Mutating a minibinder against SdhE

The target is the FAD assembly factor SdhE from a Gammaproteobacteria bacterium.

Target sequence: MSASPNILWRCRRGIREMDLLLQQFVSRHYKDLTDEQKKSFSSLLDEADLDIMDWIMGRKPAPTEEYRNLINLICDINNPNYR

Starting binder sequence: SMEKALAKLTKKLKKEGKLKAVESVEVEYDKNGNPSGVNIVYKDLPNRPPSTIYGVKTPEDAIKVLNFLAKFSKLFEKEIEKAKNQ

Folding the sequences together gives this model.
């Protein structure tokens, strides 16, 4: 399933730095996510901004393995596959 | 205080060039006058409403927000620079 415009709009939280990070993640990885991973990403977007920041910054682990795997992909902004 | 801690760290990070797009980060208060979040005001979008992060109730929470902004403002410096001219 192609990335829907809805998911891109949901990545716009109004915090420019987070918005850019999430939009870059979607551009690089979303099409290759499984349906289960896409559901988990949608759930991740419903989490509080401060919690997402803590996970991205490594201040505490995300609560599920699926969230932790997604956070790792979100933080992989130097991935050479998309030079 | 949370307000004082925010102002001090924001000023420090801006002097270090780590928050180039951010005008201010201000405490948001609930109806009882207690800190409940922070508002982010961006320089290149001065007429846009502040971006609010809820659940920020302590100076430590506020510092977490500022450090996040500083890290990713630097990582996305080119993208932020392009947006300033739009």
């Amino acid at each position: 399933m192609s990335a829907s415009p809805n998911i891109l709009w949901r990545c716009r939280r109004g915090i420019r730095e987070m918005d850019l990070l999430l939009q870059q993640f979607v551009s690089r990885h979303y099409k290759d996510l499984t349906d289960e991973q896409k559901k988990s990403f949608s759930s991740l977007l419903d989490e509080a901004d401060l919690d997402i920041m803590d996970w991205i910054m490594g201040r505490k682990p995300a609560p599920t393995e699926e969230y932790r795997n997604l956070i790792n992909l979100i933080c992989d902004i130097n991935n050479p596959n998309y030079r | 205080s949370m307000e004082k801690a925010l102002a001090k760290l924001t000023k420090k990070l801006k002097k270090e060039g780590k928050l180039k797009a951010v005008e201010s980060v201000e405490v948001e208060y609930d109806k009882n006058g207690n800190p409940s979040g922070v508002n982010i005001v961006y320089k290149d979008l001065p007429n846009r409403p502040p971006s609010t992060i809820y659940g920020v109730k302590t100076p430590e929470d506020a510092i977490k927000v500022l450090n996040f902004l500083a890290k990713f403002s630097k990582l996305f410096e080119k993208e932020i620079e392009k947006a300033k001219n739009q």

Every structure here is a computed model, and every binding outcome is a prediction drawn from those models rather than a measurement.

Does changing binder Asp44 to Tyr and Glu79 to Asn hurt binding? No, it is predicted to help. Loop residue 44 gives up its salt bridge with target Arg16, while residue 79, in the second helix, stays against target Leu20. Binder Val56 and Val65 gain contact with target Leu50 and Met53. That nonpolar contact may outweigh the lost bridge, though neither mutation can be credited alone. Both are carried forward.

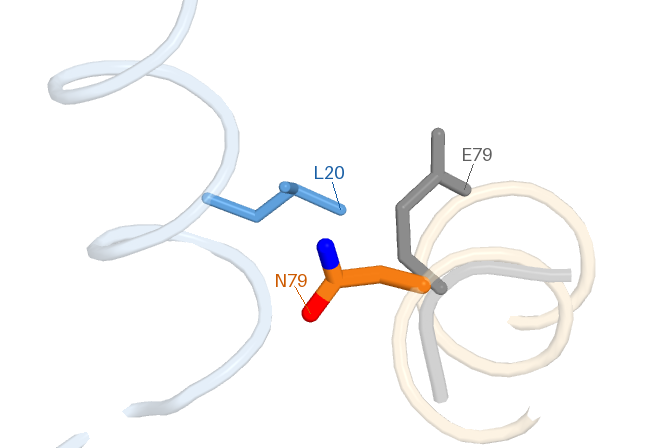
Glu79 to Asn beside target Leu20, with the old side chain gray, the new one orange and target residues blue. Throughout, dashed lines are the polar contacts of just the one model drawn; only those that persist from model to model count as bonds in the text.

Do binder Phe68 to Trp and Leu75 to Ser undermine the best design so far? Yes, predicted binding falls sharply. Both sit in the second helix. Trp68 meets the same largely nonpolar patch as Phe, target Glu17, Met18, Leu21, Met53, Ile56 and Met57, while Ser75 only grazes target Leu20. The larger ring may fit poorly, or the polar serine may leave Leu20 uncovered.

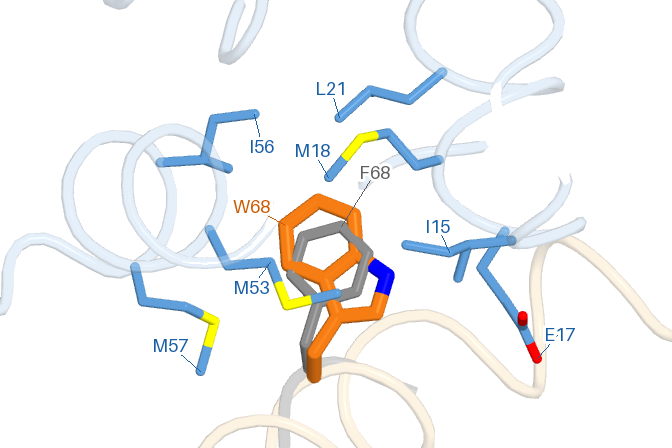
Phe68 to Trp among target Glu17, Met18, Leu21, Met53, Ile56 and Met57.

Are binder Ala21 to Asn and Leu75 to Pro beneficial, detrimental or neutral? Neutral, in the prediction. Asn21, in a loop, adds a hydrogen bond to target Glu17, and Pro75 keeps target Leu20 while reaching Asn81 and Tyr82. Binder Val65 and Asn79 lose their contacts, so gains and losses may cancel. Neither mutation is kept.

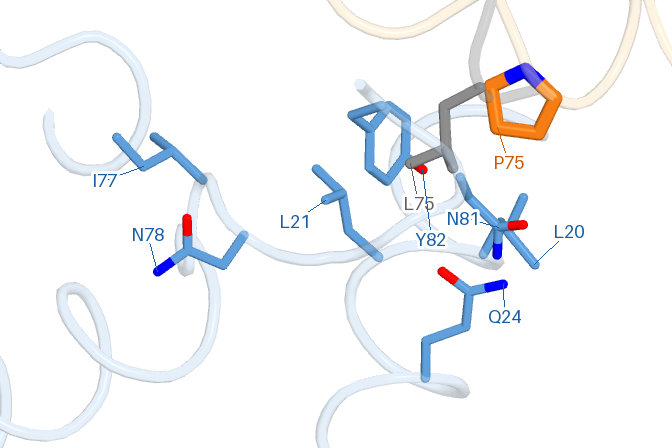
Leu75 to Pro near target Leu20, Asn81 and Tyr82.

Are binder Val22 to Glu and Leu69 to Arg predicted to strengthen or weaken binding? To weaken it greatly. Loop residue 22 loses its faint touch on target Glu17. Arg69, in the second helix, forms a salt bridge with Glu17 but brings positive charge close to target Arg16, and binder Tyr42 loses its hydrogen bonds to both. The bridge seems a poor trade for those bonds.

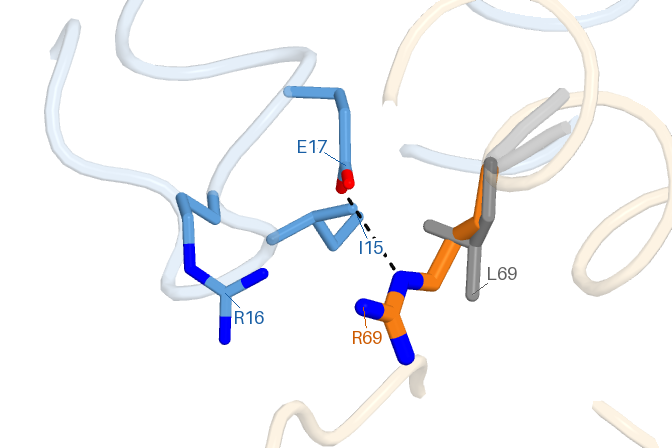
Leu69 to Arg beside target Ile15, Arg16 and Glu17.

What is the best estimate for binder Lys64 to Ser and Lys78 to Glu: stronger, weaker or preserved binding? Stronger, by this estimate. Both lie in the second helix. Ser64 replaces a salt bridge to target Asp54 with a hydrogen bond, and Glu78 merely brushes target Asn81. Target Arg59 gains a salt bridge from binder Asp61 and a hydrogen bond from the backbone of binder Glu60. Removing the long, positive lysine plausibly lets that arginine settle in. Both mutations join the best design so far.

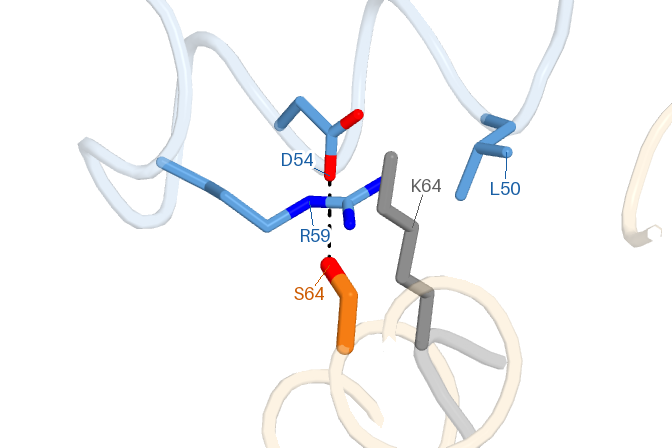
Lys64 to Ser near target Leu50, Asp54 and Arg59.

Does changing binder Pro46 to Gly and Ala83 to Tyr hurt binding? No, predicted binding is essentially unchanged. Loop position 46 stays clear of the target. Tyr83, late in the second helix, newly rests against target Arg16 and Leu20, but the extra contact brings no evident gain, and the pair is dropped.

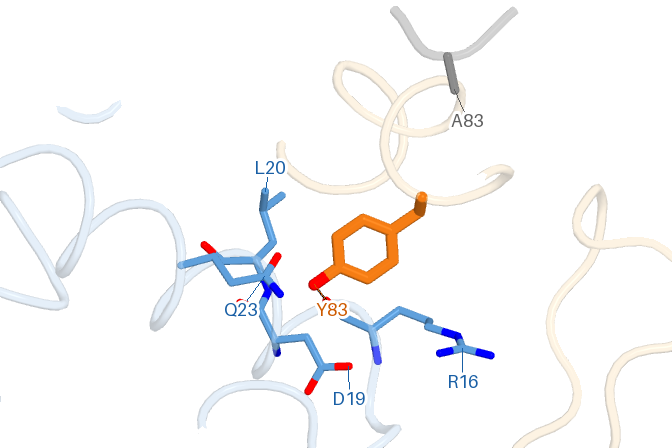
Ala83 to Tyr near target Arg16 and Leu20, with the old binder laid onto the new pose.

Do binder Leu45 to Tyr and Phe68 to Ile undermine the best design so far? Yes, severely, according to the prediction. Leu45 had leaned on target Arg16 from a loop, and Phe68 had filled the nonpolar patch. The variant cannot be placed reliably, so its contacts are unknown. A branched isoleucine may be unable to replace the flat ring.

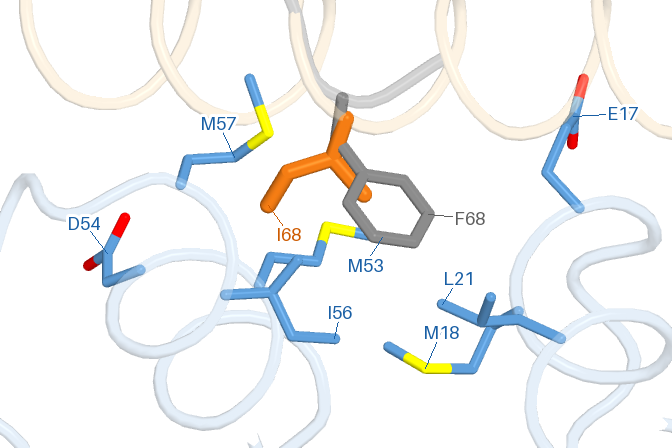
Phe68 to Ile near target Met18, Met53 and Met57, with the variant laid onto the earlier design's pose.

Are binder Leu75 to Pro and Lys82 to Glu beneficial, detrimental or neutral? They are predicted to be neutral. Position 75 trades contact with target Leu20, Leu21 and Tyr82 for a backbone hydrogen bond to target Arg16. Binder residue 82, previously out of contact, forms a salt bridge with that arginine. These polar gains may offset the lost packing, but neither mutation is kept.

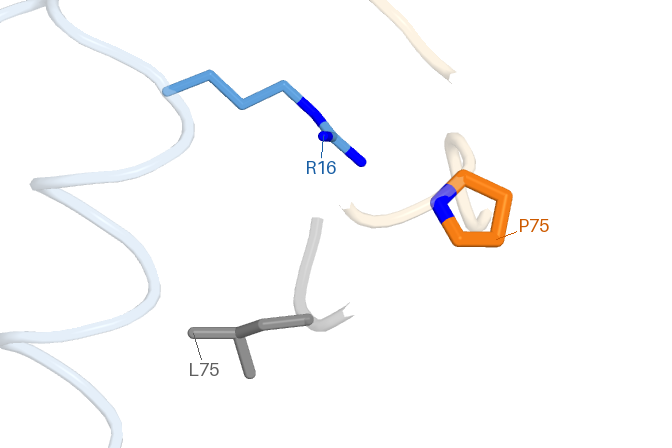
Leu75 to Pro with target Arg16, the old binder laid onto the new pose.

Are binder Tyr42 to Gln and Phe68 to Tyr predicted to strengthen or weaken binding? To weaken it markedly. Gln42, in the second strand, keeps the hydrogen bonds to target Glu17 and the Arg16 backbone but no longer lies against Glu17. Tyr68 bonds to the Glu17 backbone and loses target Leu21. Hydrogen bonds apparently do not make up for the lost packing.

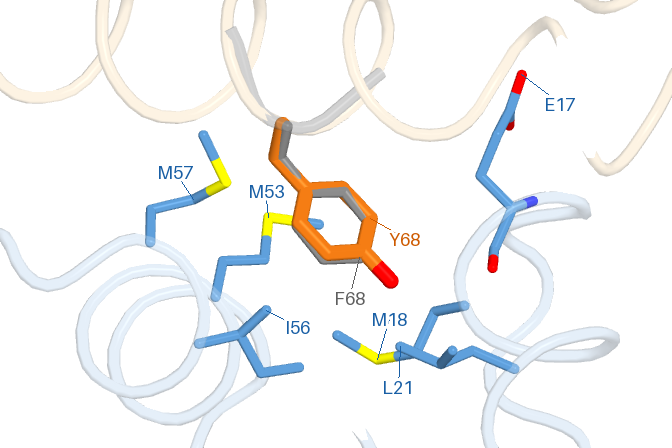
Phe68 to Tyr among target Glu17, Met18, Leu21, Met53, Ile56 and Met57.

Would binder Ser51 to Val and Leu75 to Pro strengthen, weaken or preserve binding? Preserve it, by the computed estimate. Val51, in the third strand, exchanges a hydrogen bond to the target Gly14 backbone for contact with Gly14 and Ile15. Pro75 retains only target Tyr82, while binder Arg48 gains a salt bridge with target Asp19, perhaps compensating. The pair is set aside.

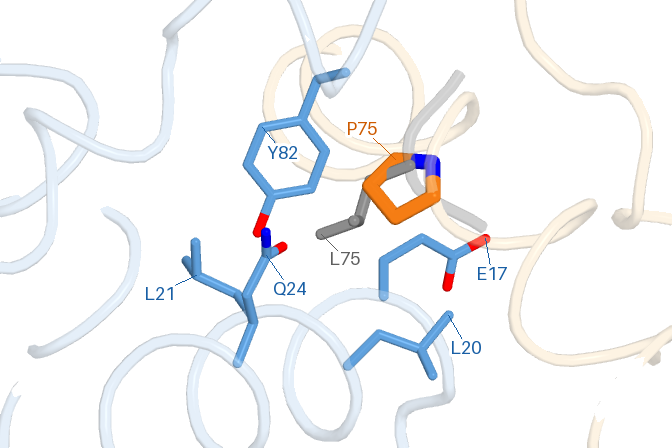
Leu75 to Pro near target Leu20, Leu21 and Tyr82.

Does changing binder Leu45 to Pro and Phe72 to Met hurt binding? No, predicted binding holds about level. Pro45 hardly reaches target Arg16. Met72, in the second helix, keeps target Glu17 and Leu21 but loses Ile56 and Tyr82, while binder Phe76 picks up Leu21. A flexible nonpolar chain seems adequate at 72, though neither mutation is adopted.

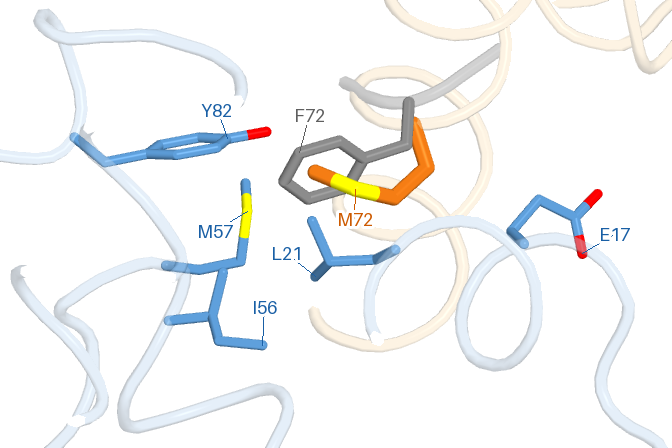
Phe72 to Met near target Glu17, Leu21, Ile56 and Tyr82.

Do binder Ser64 to Lys and Asn79 to Glu, both starting residues, undermine the best design so far? Yes, predicted binding weakens. Residue 79 touches target Leu20 either way. Lys64 regains its salt bridge with target Asp54 but sits near the positive target Arg59 and Lys60, and Arg59 loses its bonds to binder Glu60 and Asp61. This supports the idea that lysine suits the spot poorly, without isolating it.

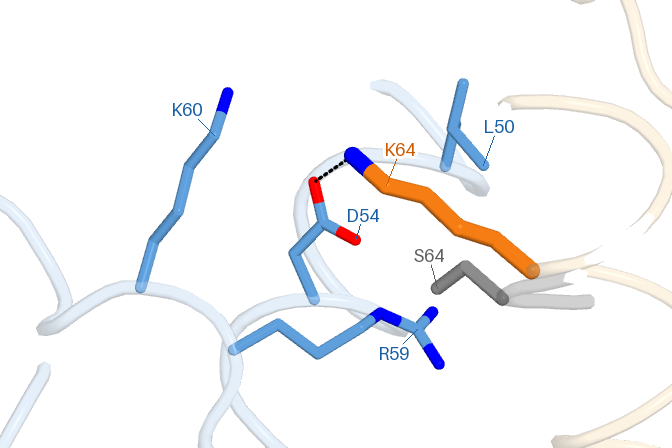
Ser64 to Lys among target Leu50, Asp54, Arg59 and Lys60.

Are binder Phe68 to Leu and Leu75 to Tyr beneficial, detrimental or neutral? Strongly detrimental, in the prediction. The model finds no dependable arrangement for the complex, so there are no new contacts to read. Leucine may underfill the patch around target Met53, or tyrosine may crowd target Leu20 and Leu21.

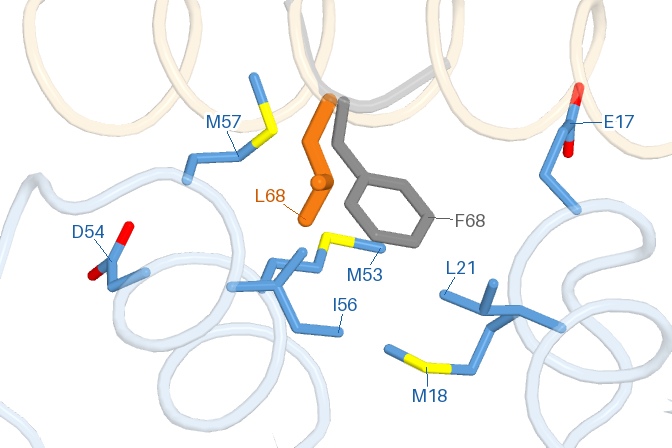
Phe68 to Leu near target Met18, Met53 and Met57, with the variant laid onto the earlier design's pose.

Are binder Val22 to Asn and Leu75 to Ser predicted to strengthen or weaken binding? To weaken it substantially. Asn22 loses a light touch on target Glu17, and Ser75 lets go of target Leu20, Leu21 and Tyr82. Variants with proline at 75 hold level despite shedding some or all of that packing, so serine's polarity or the loss of Val22 may matter too.

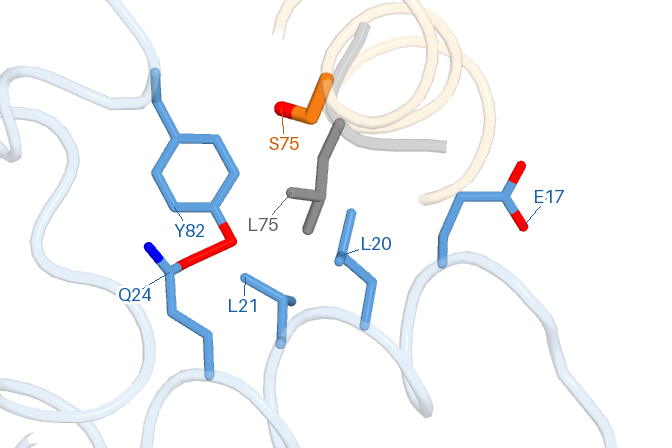
Leu75 to Ser near target Leu20, Leu21 and Tyr82.

What is the best estimate for binder Phe68 to Leu and Lys74 to Met: stronger, weaker or preserved binding? Much weaker, by this estimate. The binder shifts on the target. Leu68 keeps target Met53 and Met57 and meets Arg59, but loses Glu17, Met18, Leu21 and Ile56. Met74, in the same helix, loses target Asn81. The phenyl ring may be what holds the binder in position.

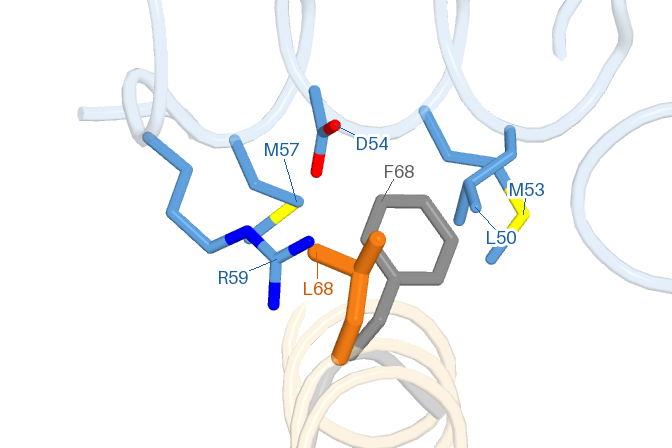
Phe68 to Leu near target Met53, Met57 and Arg59, with the old binder laid onto the new pose.

Does changing binder Arg48 to Asn and Lys74 to Asn hurt binding? Yes, it is predicted to. Loop residue 48 no longer holds a positive charge near target Arg16, which might seem helpful, while the shorter Asn74 loses target Asn81. That lost touch may contribute, but the contacts do not clearly explain the decline.

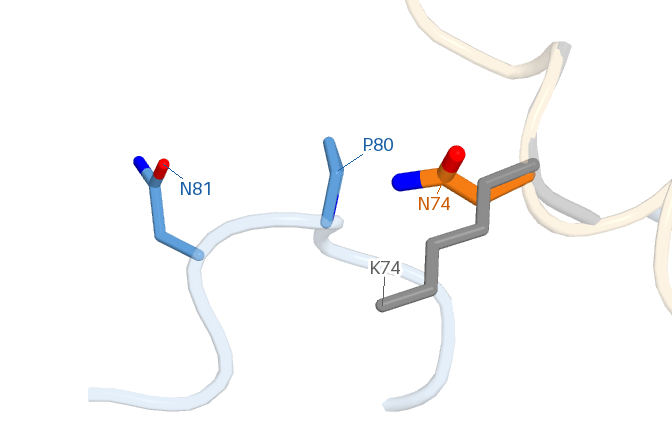
Lys74 to Asn near target Pro80 and Asn81.

Do binder Phe68 to Val and Lys71 to Tyr undermine the best design so far? Yes, and the predicted loss is large. Little Val68 reaches only target Met53 and Met57. Tyr71, a helical turn along, touches target Met57 and Tyr82 but lacks lysine's hydrogen bond to the Tyr82 backbone. A ring at 71 does not appear to replace the one at 68.

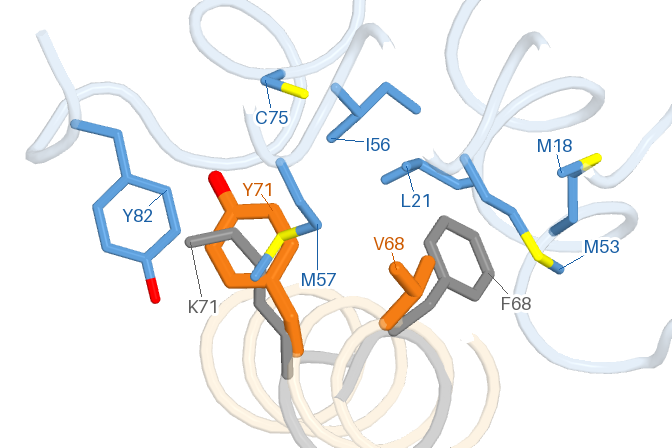
Phe68 to Val and Lys71 to Tyr near target Met53, Met57 and Tyr82.

Are binder Phe68 to Pro and Phe76 to Met beneficial, detrimental or neutral? They are predicted to be highly detrimental, and the binder's placement becomes uncertain. Phe76 had covered target Arg16, Glu17 and Leu20, so two rings leave the interface together. Proline at 68 could also distort the helix.

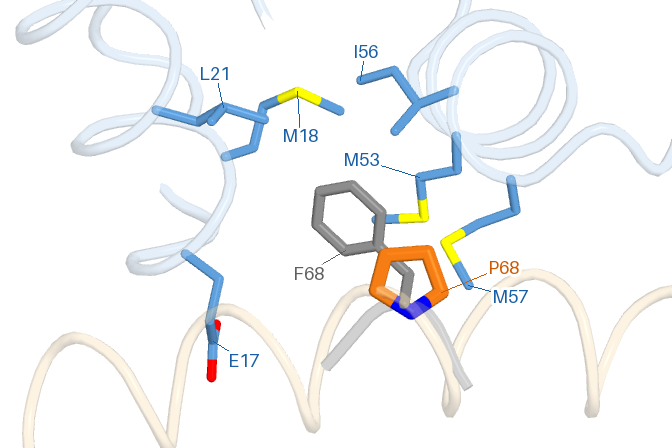
Phe68 to Pro near target Met18, Met53 and Met57, with the variant laid onto the earlier design's pose.

Are binder Tyr42 to Arg and Lys71 to Val predicted to strengthen or weaken binding? To weaken it. Arg42 forms a salt bridge with target Glu17 but gives up tyrosine's packing and its hydrogen bond to the target Arg16 backbone. Val71 touches target Met57 and Tyr82 without the backbone hydrogen bond. Charge pairing alone seems not to repay these losses.

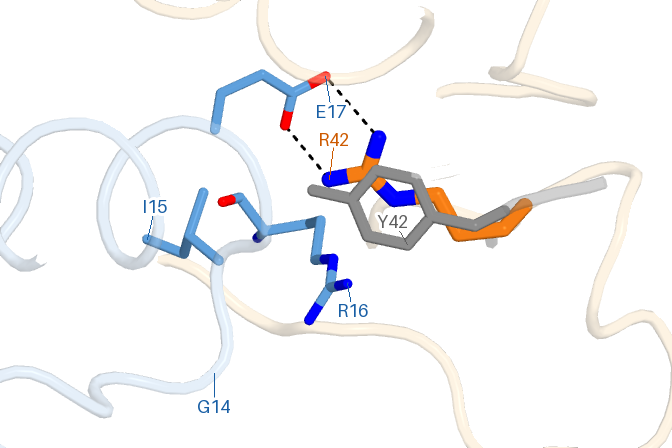
Tyr42 to Arg beside target Gly14, Ile15, Arg16 and Glu17.

The best design overall comes from the fifth step and carries Asp44 to Tyr, Lys64 to Ser, Lys78 to Glu and Glu79 to Asn. It is predicted to bind better than the starting binder, and its interface is modelled with confidence.

Final binder sequence: SMEKALAKLTKKLKKEGKLKAVESVEVEYDKNGNPSGVNIVYKYLPNRPPSTIYGVKTPEDAISVLNFLAKFSKLFEENIEKAKNQ

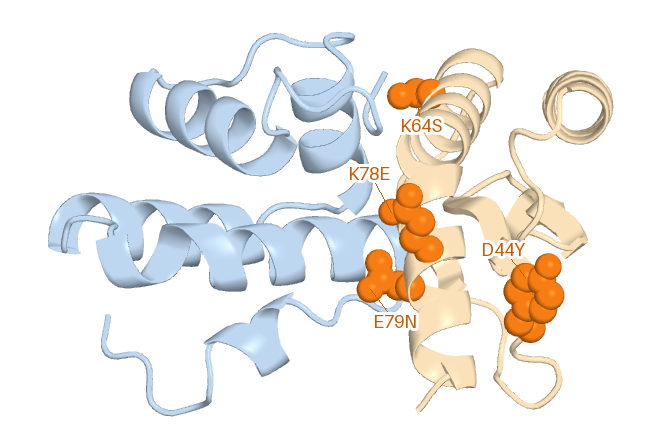
The final complex, with the target pale blue, the binder pale orange and side chains that differ from the start as orange spheres.

The predictions favor a binder whose second helix covers the target's nonpolar patch with phenylalanine at 68. Every variant replacing it fares far worse, though each carries a second mutation. Nonpolar side chains at binder 72, 75 and 76 extend that cover across target Leu20 and Leu21, with methionine tolerated at 72 and proline at 75.

Around the patch, the models favor binder Tyr42 for both packing and hydrogen bonding at target Arg16 and Glu17, a small polar residue at binder 64 beside target Asp54, and binder Asp61 paired with target Arg59. Binder Lys71 and Lys74, which reach target Tyr82 and Asn81, appear worth keeping. The predictions argue against serine at 75, lysine at 64, and arginine at 42 or 69, where a salt bridge comes at the expense of other contacts.